The target is a nitroreductase family deazaflavin-dependent oxidoreductase from Actinopolymorpha alba.

Target sequence: MRRGRGKLMGMDVLILHTVGRRSGQPRETPVTWFADGEDARLIVASGGGSLHPDWYVNLMAHPDRASIELPGQEAVSVTPHRLDGVDREQAWQRVAAAQPRMAKYQSRSNREYPVIRLTLR

Starting nanobody, numbered sequentially along the chain: QVQLQESGGGLVQAGGSLRVSCAASGRTLWLATMAWFRQAPGKEREFLAAMDFFEFTDYGDSVRGRFTISRDYAKNSVDLQLDGLRPEDTAVYYCAAKLTMTDDYSPSLFRYWGQGTQVTVSS

Predicted starting complex, target first:
């Protein structure tokens, strides 16, 4: 099976499946991802506002209910790990190199974007 | 095919507020740069606001600080909150989408357009 590498405008995109923090209702969000070795993916909780996006809040509240859907593939369960410290900084450097627009947005933001490593469960 | 449908236009007094919404078919809204334009009679289309896939926003100078673009994934819509309305804001308001991530908002770069919704601001 070929790993789904559907690109939109030169970006790798997955559908992140979460459940609402309070409601428990299913949510689907397209999120760009960045390779983290062979077996993990990074996603970044960017957004236009001063608050974290809803998908990040939902993901962290119910990390055991997370899955990802790649093009042409069924959803697979993942475990999210928010990166901190040196690990976060090293991952961020790879994200910024791969997508310079993300660095541009971070420079204009008053909040540091969480970087989350997704591993298959 | 992408289809965009505006709603929320109407008549409002100067100083008032309106919220216009742009519903998109499918999940196109999630993947495109979405923008609002307006056109008054006898004038060219004017860029108002845009939001890209990463939710980065940009505003035209005439509306910065008064208009706010936002996205609602549950409704698959992009909304424009119009505050502090003035008679010169009277126009047809258009939702549009482009598939590029540039900061160039020339109308010719937008592939998809809604039919427009009339906003009328009385003095």
């Amino acid at each position: 099976m070929r790993r789904g590498r559907g690109k939109l405008m030169g970006m790798d995109v997955l559908i992140l499946h979460t459940v609402g923090r309070r409601s428990g209702q299913p949510r689907e969000t397209p999120v760009t991802w960045f390779a983290d070795g062979e077996d993990a993916r990074l996603i970044v909780a960017s957004g236009g506002g001063s608050l974290h996006p809803d998908w990040y809040v939902n993901l962290m509240a119910h990390p055991d209910r997370a899955s990802i859907e790649l093009p042409g593939q069924e959803a697979v369960s993942v475990t999210p790990h928010r990166l901190d410290g040196v690990d976060r900084e090293q991952a961020w450097q790879r994200v910024a190199a791969a997508q310079p627009r993300m660095a541009k947005y971070q420079s204009r933001s008053n909040r540091e974007y969480p970087v989350i490593r997704l591993t298959l469960r | 095919q992408v289809q965009l449908q505006e709603s929320g236009g109407g008549l409002v007094q100067a100083g008032g507020s309106l919220r216009v919404s742009c519903a998109a078919s499918g999940r196109t809204l999630w993947l495109a740069t979405m923008a609002w334009f307006r056109q008054a009679p006898g004038k060219e289309r004017e860029f108002l606001a845009a939001m890209d896939f990463f939710e980065f926003t940009d505003y035209g100078d005439s509306v910065r600080g008064r208009f706010t673009i936002s996205r609602d994934y549950a409704k698959n819509s992009v909304d424009l909150q119009l505050d502090g309305l003035r008679p010169e804001d009277t126009a047809v308001y258009y939702c549009a989408a482009k598939l590029t991530m540039t900061d160039d908002y020339s109308p010719s770069l937008f592939r998809y357009w809604g039919q427009g919704t009339q906003v009328t601001v009385s003095s």

Every structure and outcome here is a computed prediction, not a measurement.

In the binder, Phe53 rests against the target's Met11, Val13, Pro30, Val31 and Thr32, Thr100 grazes its Met9, and Asp103 forms salt bridges with its Arg101 and Lys104. What's your call on Phe53Trp, Thr100Trp and Asp103Trp together: keep, cut or indifferent? Cut; predicted binding is far worse. The variant has no reliable pose. Added bulk and lost charge pairing are both plausible causes.

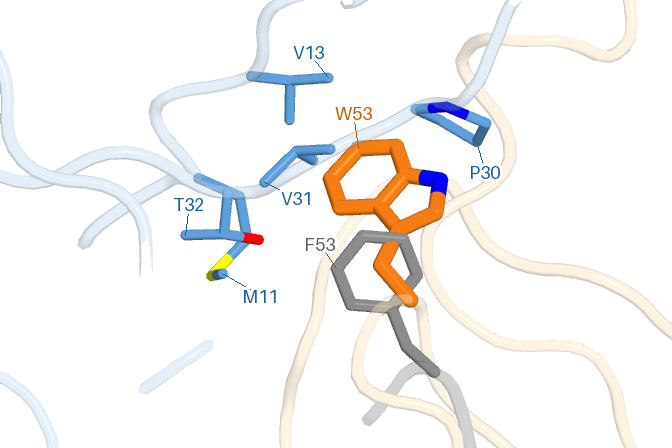
Phe53Trp near the target's Met11, Val13 and Pro30, with the old side chain gray, the new one orange and target residues blue. Throughout, dashed lines are the polar contacts of just the one model drawn; the text counts only contacts that most of the models share.

Would Phe56Asn, replacing a CDR2 ring that lies against the target's Tyr105 and Arg108, tighten or loosen the grip? Loosen it, the prediction says. The binder's placement becomes uncertain, perhaps because a small amide cannot replace the ring's packing in this setting.

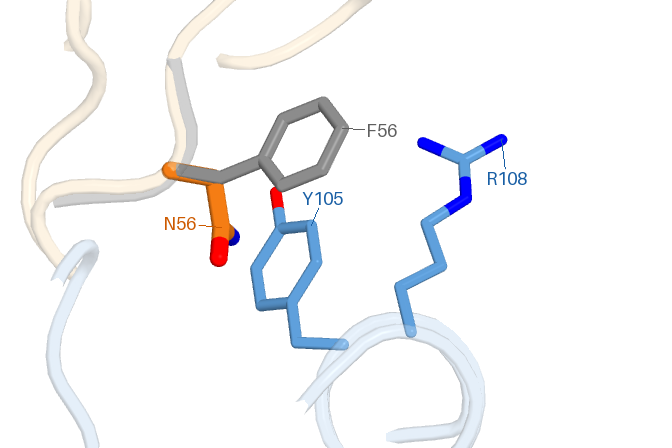
Phe56Asn, laid onto the baseline pose, with the target's Tyr105 and Arg108.

The binder's Trp30 leans on the target's Pro30, Phe56 on its Tyr105 and Arg108, and Leu99 just reaches its Met9. Is combining Trp30Phe, Phe56Asn and Leu99Asn likely to hurt the interaction? Yes, it likely does. No dependable pose emerges. Phe56Asn is already unfavorable alone, and the other mutations do not rescue it.

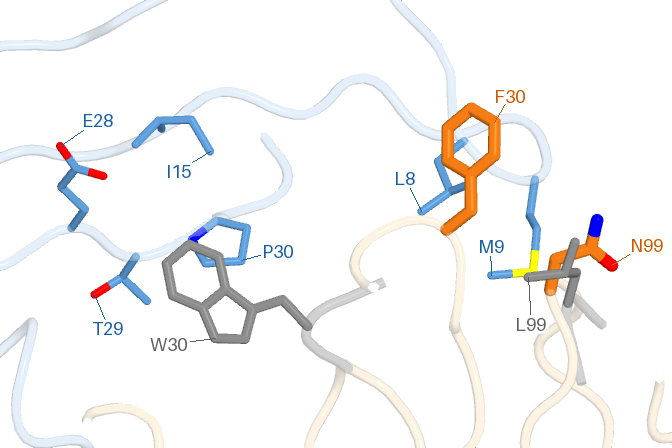
Trp30Phe and Leu99Asn, laid onto the baseline pose, near the target's Leu8, Met9 and Pro30.

In CDR1, Arg27 pairs with the target's Glu28, Trp30 touches its Pro30, and Leu31 its Leu8. What do Arg27Glu, Trp30Tyr and Leu31Phe do to the strength of the complex? They are predicted to weaken it. The pose is unresolved. Glu27 could repel its former partner, though either new ring might also fit poorly.

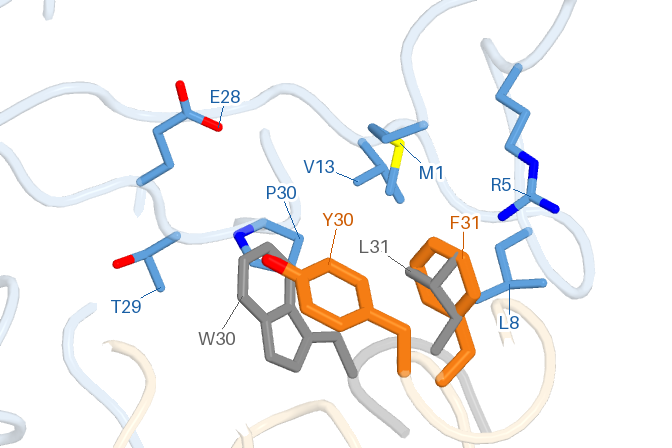
Leu31Phe and Trp30Tyr near the target's Leu8, Val13 and Pro30.

Keep, cut or indifferent on Phe56Ile, which changes the binder's contact with the target's Tyr105 and Arg108? Cut; modelled binding worsens. Again the placement is unclear. Isoleucine is hydrophobic too, so this baseline may depend on the ring's flat shape.

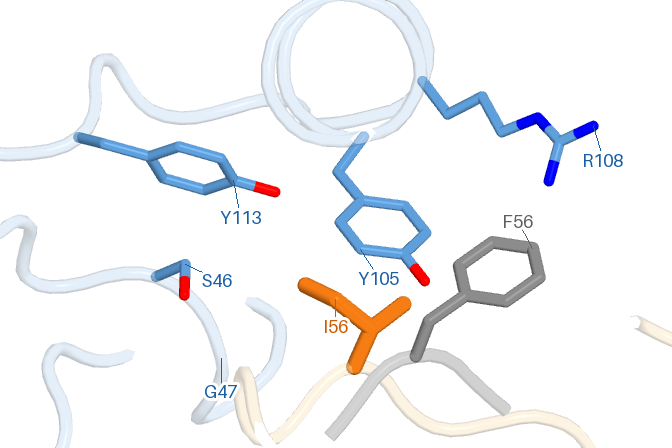
Phe56Ile with the target's Ser46, Tyr105 and Arg108.

Phe54 in CDR2 nestles among the target's Met11, Thr32, Gln99, Met102 and Tyr105. Would Phe54Glu tighten or loosen the hold? Tighten it, by prediction, and this variant becomes the baseline. Glu54 hydrogen-bonds to the target's Thr32 and forms a salt bridge with its Arg101, suggesting that the ring left polar partners unused. The binder's Leu31 also reaches the target's Pro30, while Asp52 loses a hydrogen bond and Phe53 loses some packing.

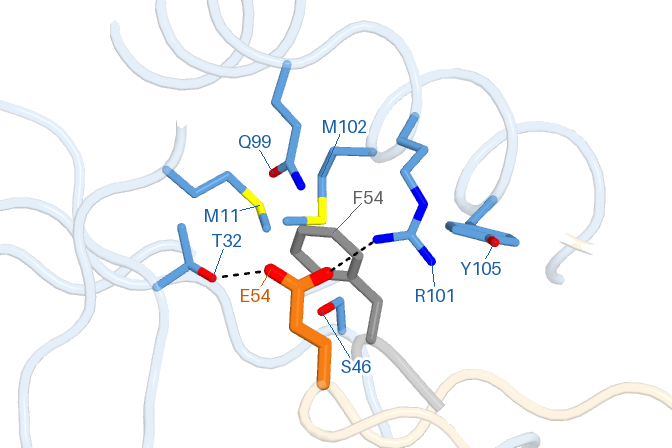
Phe54Glu among the target's Thr32, Arg101, Met102 and Tyr105.

The binder's Thr33, in CDR1, has no lasting contact with the target. Is Thr33Tyr likely to hurt? Yes, predicted binding falls sharply. No trustworthy pose remains, and the contacts don't explain why. The ring may be hard to accommodate among this baseline's loops.

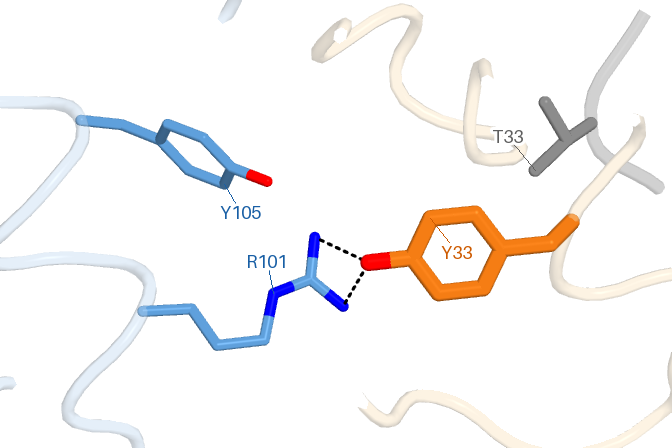
Thr33Tyr with the target's Arg101 and Tyr105.

The binder's Phe53 now covers the target's Met11, Val13 and Pro30. What does Phe53Ser do to the complex? It greatly weakens it in the prediction. The binder finds no settled position, probably because serine is too small and polar to cover this hydrophobic patch.

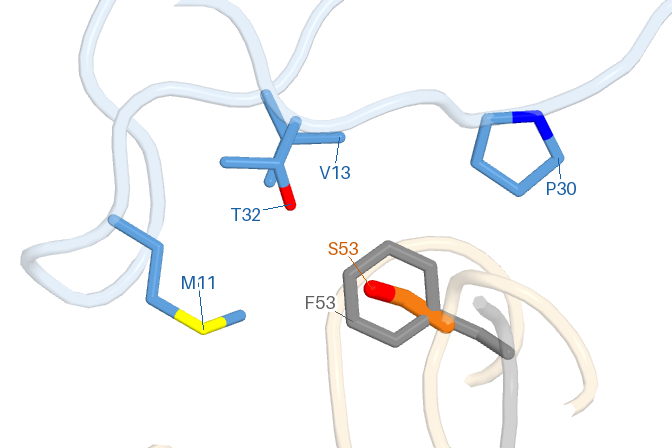
Phe53Ser with the target's Met11, Val13, Pro30 and Thr32.

The binder's Leu31 touches the target's Leu8 and Pro30, Glu54 bonds with its Thr32 and Arg101, and Leu99 brushes its Met9. Keep, cut or indifferent on Leu31Ile, Glu54Leu and Leu99Glu? Cut; computed binding worsens. The pose shifts, Ile31 only skims the target's Leu8, and Glu99 stays marginal. Leu54 recovers much of the old phenylalanine's packing and makes a backbone hydrogen bond to the target's Ser46, but gives up glutamate's polar contacts. That trade may be costly, as may the thinner CDR1 contact.

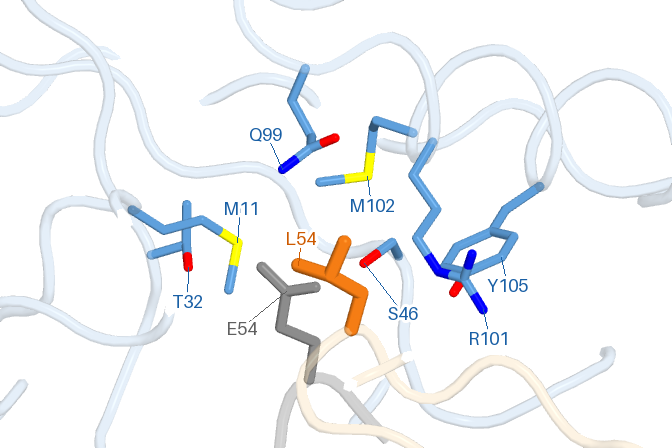
Glu54Leu among the target's Met11, Thr32, Arg101 and Tyr105.

The binder's Leu31 meets the target's Leu8 and Pro30, Asp52 pairs with its Arg101, and Phe56 now lies against its Ser46, Met102 and Tyr105. Would Leu31Asn, Asp52Val and Phe56Ala tighten or loosen the grip? They are predicted to loosen it considerably. No clear pose survives. Two packing groups and a salt bridge go at once, so the blame cannot be divided.

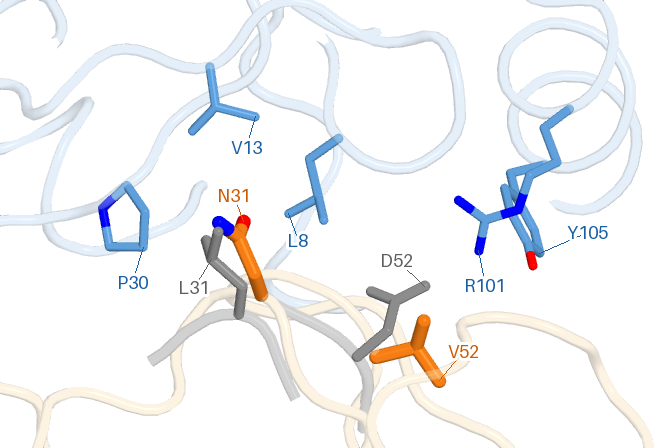
Leu31Asn and Asp52Val, laid onto the baseline pose, with the target's Leu8, Pro30 and Arg101.

The binder's Trp30 spans the target's Ile15, Glu28 and Pro30, Phe56 sits by its Ser46, Met102 and Tyr105, and Leu99 grazes its Met9. Are Trp30Phe, Phe56Asn and Leu99Arg likely to hurt? No, they should actually help, according to the prediction, and all three join the baseline.

The pose shifts. Phe30 contacts the target's Leu8 and Pro30, and Arg99 lies along its Met9. Asn56 hydrogen-bonds to the target's Ser46 and Gly47 backbone while still touching its Tyr105. The binder's Asp58 gains salt bridges to the target's Lys104 and Arg108, and Glu54 adds a bond to the target's Thr32 backbone, though Arg27 and Glu54 lose their salt bridges. The earlier, similar trio had Phe54 and Asn99, so Glu54, Arg99 or both may enable this arrangement.

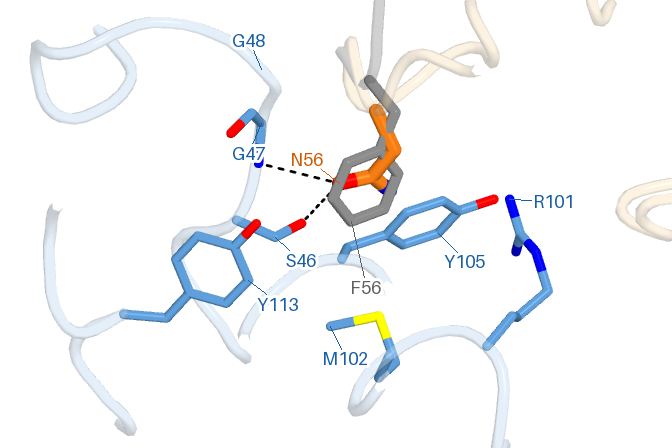
Phe56Asn with the target's Ser46, Gly47 and Tyr105.

The binder's Glu55 makes a backbone-to-backbone hydrogen bond with the target's Gly48, while Thr33 and Lys98 have no steady partners. What do Thr33Tyr, Glu55Gly and Lys98Arg do to the complex? Nothing notable is predicted, and the baseline stays. Tyr33 hydrogen-bonds to the target's Arg101, Gly55 only brushes its Gly47 and Gly48, and Arg98 stays unengaged. The binder's Ala32 and Phe53 gain packing, while Leu31 loses some and Asp52 loses its salt bridge. These changes may cancel out. Tyr33's earlier penalty apparently depends on its surroundings.

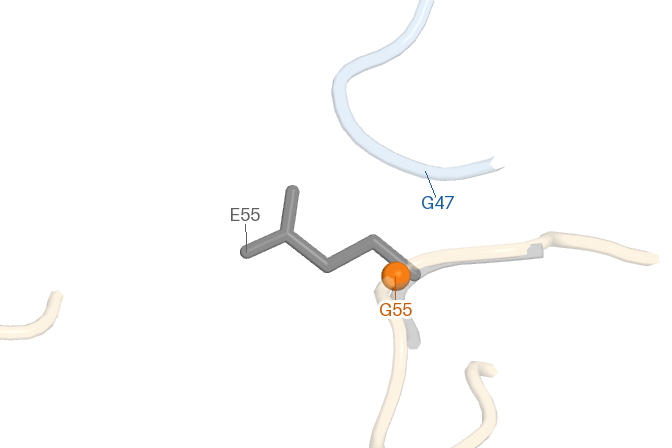
Glu55Gly beside the target's Gly47.

The binder's Asp58 pairs with the target's Lys104 and Arg108, Asp103 with its Lys104, and Met101 touches its Met11 and Arg101, making a backbone hydrogen bond to the latter. Keep, cut or indifferent on Asp58Glu, Met101Glu and Asp103Gln? Cut; predicted binding worsens. Glu58 keeps both bridges, Glu101 adds one to the target's Arg101, and Gln103 trades its bridge for a hydrogen bond to the target's Tyr105. However, binder residues 55 and 56 lose their bonds to the target's Gly48 and Gly47, which may outweigh the new pairing.

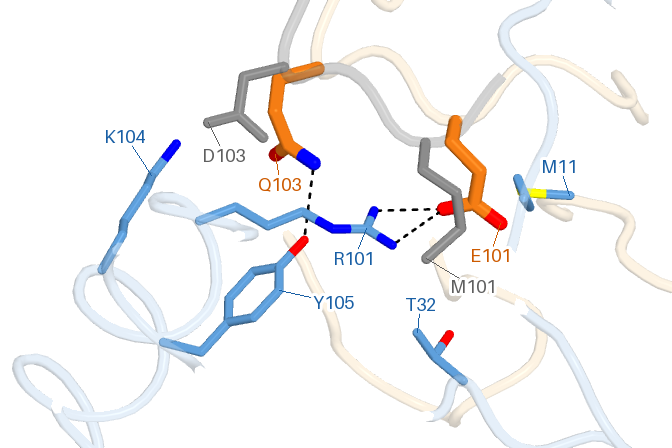
Met101Glu and Asp103Gln with the target's Met11, Arg101, Lys104 and Tyr105.

The binder's Glu55 bonds through its backbone to the target's Gly48. In CDR3, the binder's own Tyr105 grazes the target's Tyr105, and Leu109 makes no steady contact. Would Glu55Gly, Tyr105Phe and Leu109Ala tighten or loosen the hold? Tighten it, as modelled, giving a new baseline. Gly55 keeps the backbone bond, and neither Phe105 nor Ala109 holds a contact. The binder's Asp58 now touches and hydrogen-bonds to the target's Tyr105, and Asp103 settles against its Arg101. The benefit seems indirect, and no single mutation can claim it.

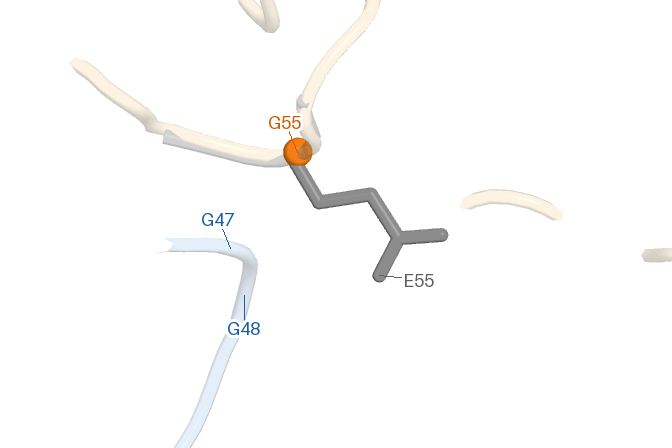
Glu55Gly with the target's Gly47 and Gly48.

The binder's Asn56 hydrogen-bonds to the target's Ser46 and rests on its Tyr105. Is Asn56Phe, restoring the original residue, likely to hurt? Yes, and the predicted loss is large. The pose becomes unreliable. The rearranged interface seems to need a small polar group where the starting design preferred a ring.

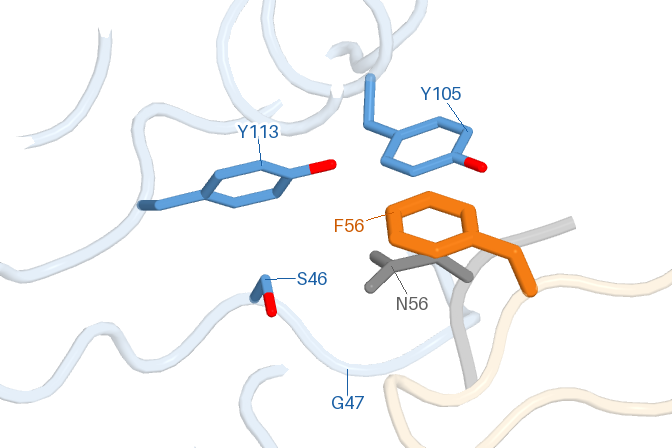
Asn56Phe with the target's Ser46, Gly47, Tyr105 and Tyr113.

The binder's Glu54 bonds to the side chain and backbone of the target's Thr32, Thr102 skims its Arg101, and Asp103 pairs with its Arg101 and Lys104. What do Glu54Arg, Thr102Ile and Asp103Glu do to the complex? They weaken it severely, by prediction. No credible pose is found. Reversing the charge at 54, near a basic target helix, is a plausible but unisolated cause.

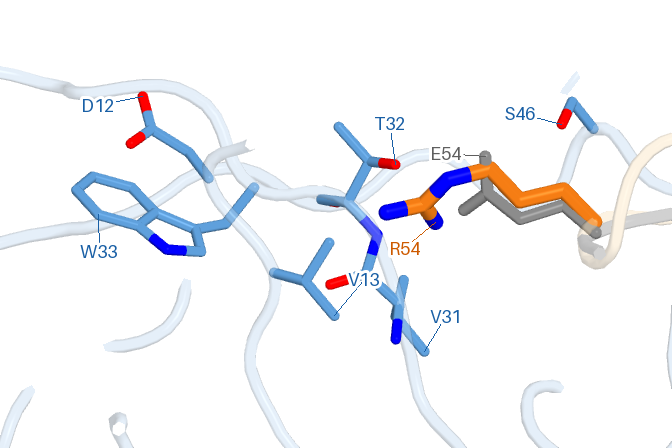
Glu54Arg, laid onto the baseline pose, near the target's Val31, Thr32 and Ser46.

The binder's Leu31 touches the target's Leu8, Met11, Val13 and Pro30, Asn56 engages its Ser46 and Tyr105, and Asp58 its Lys104, Tyr105 and Arg108. Keep, cut or indifferent on Leu31Ile, Asn56Arg and Asp58Glu? Cut; computed binding is far worse. The placement is uncertain. Arg56 may be too long and positive for this spot, though the other two mutations also appear in earlier unfavorable variants.

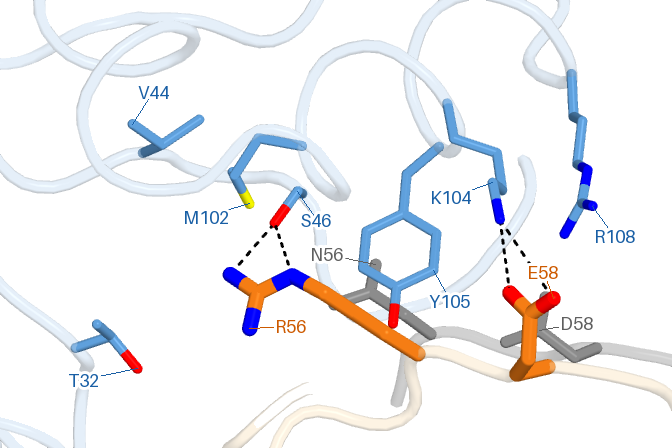
Asn56Arg and Asp58Glu with the target's Ser46, Lys104, Tyr105 and Arg108.

The best design carries Trp30Phe, Phe54Glu, Glu55Gly, Phe56Asn, Leu99Arg, Tyr105Phe and Leu109Ala. Its interface is modelled with confidence, and its predicted binding is far better than the starting nanobody's.

Final sequence: QVQLQESGGGLVQAGGSLRVSCAASGRTLFLATMAWFRQAPGKEREFLAAMDFEGNTDYGDSVRGRFTISRDYAKNSVDLQLDGLRPEDTAVYYCAAKRTMTDDFSPSAFRYWGQGTQVTVSS

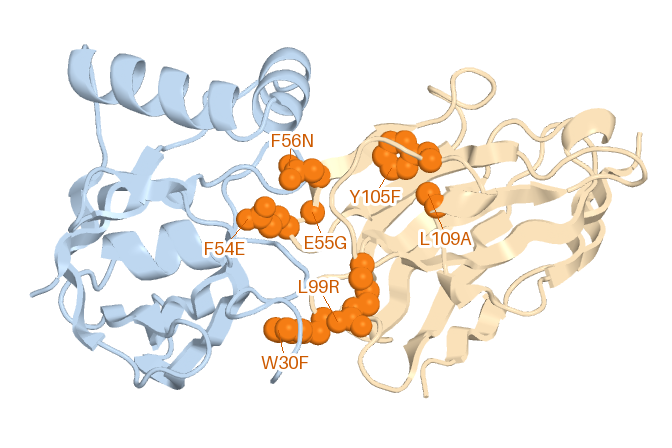
The final complex, with the target pale blue, the binder pale orange and side chains that differ from the start as orange spheres.

So what does this target want? The predictions favor hydrophobic cover for its Leu8, Met9, Met11, Val13, Ile15 and Pro30, supplied by the binder's Phe30, Leu31, Phe53, Met101 and probably the nonpolar stem of Arg99. They favor acidic side chains at binder positions 52, 58 and 103, all aspartates here, facing the target's Arg101, Lys104 and Arg108. Between these regions they favor hydrogen bonds: the binder's Glu54 to the target's Thr32, Asn56 to its Ser46, and the backbone at 55 to its Gly48.

They argue against a small polar residue at 53 and against returning to a ring at 56 once the interface has rearranged. Variants with arginine at 54 or 56, or without the aspartates, also fare poorly, though those mutations always come with others. Judge each residue in its current surroundings, because position 56 switches its preference as the rest of the binder changes.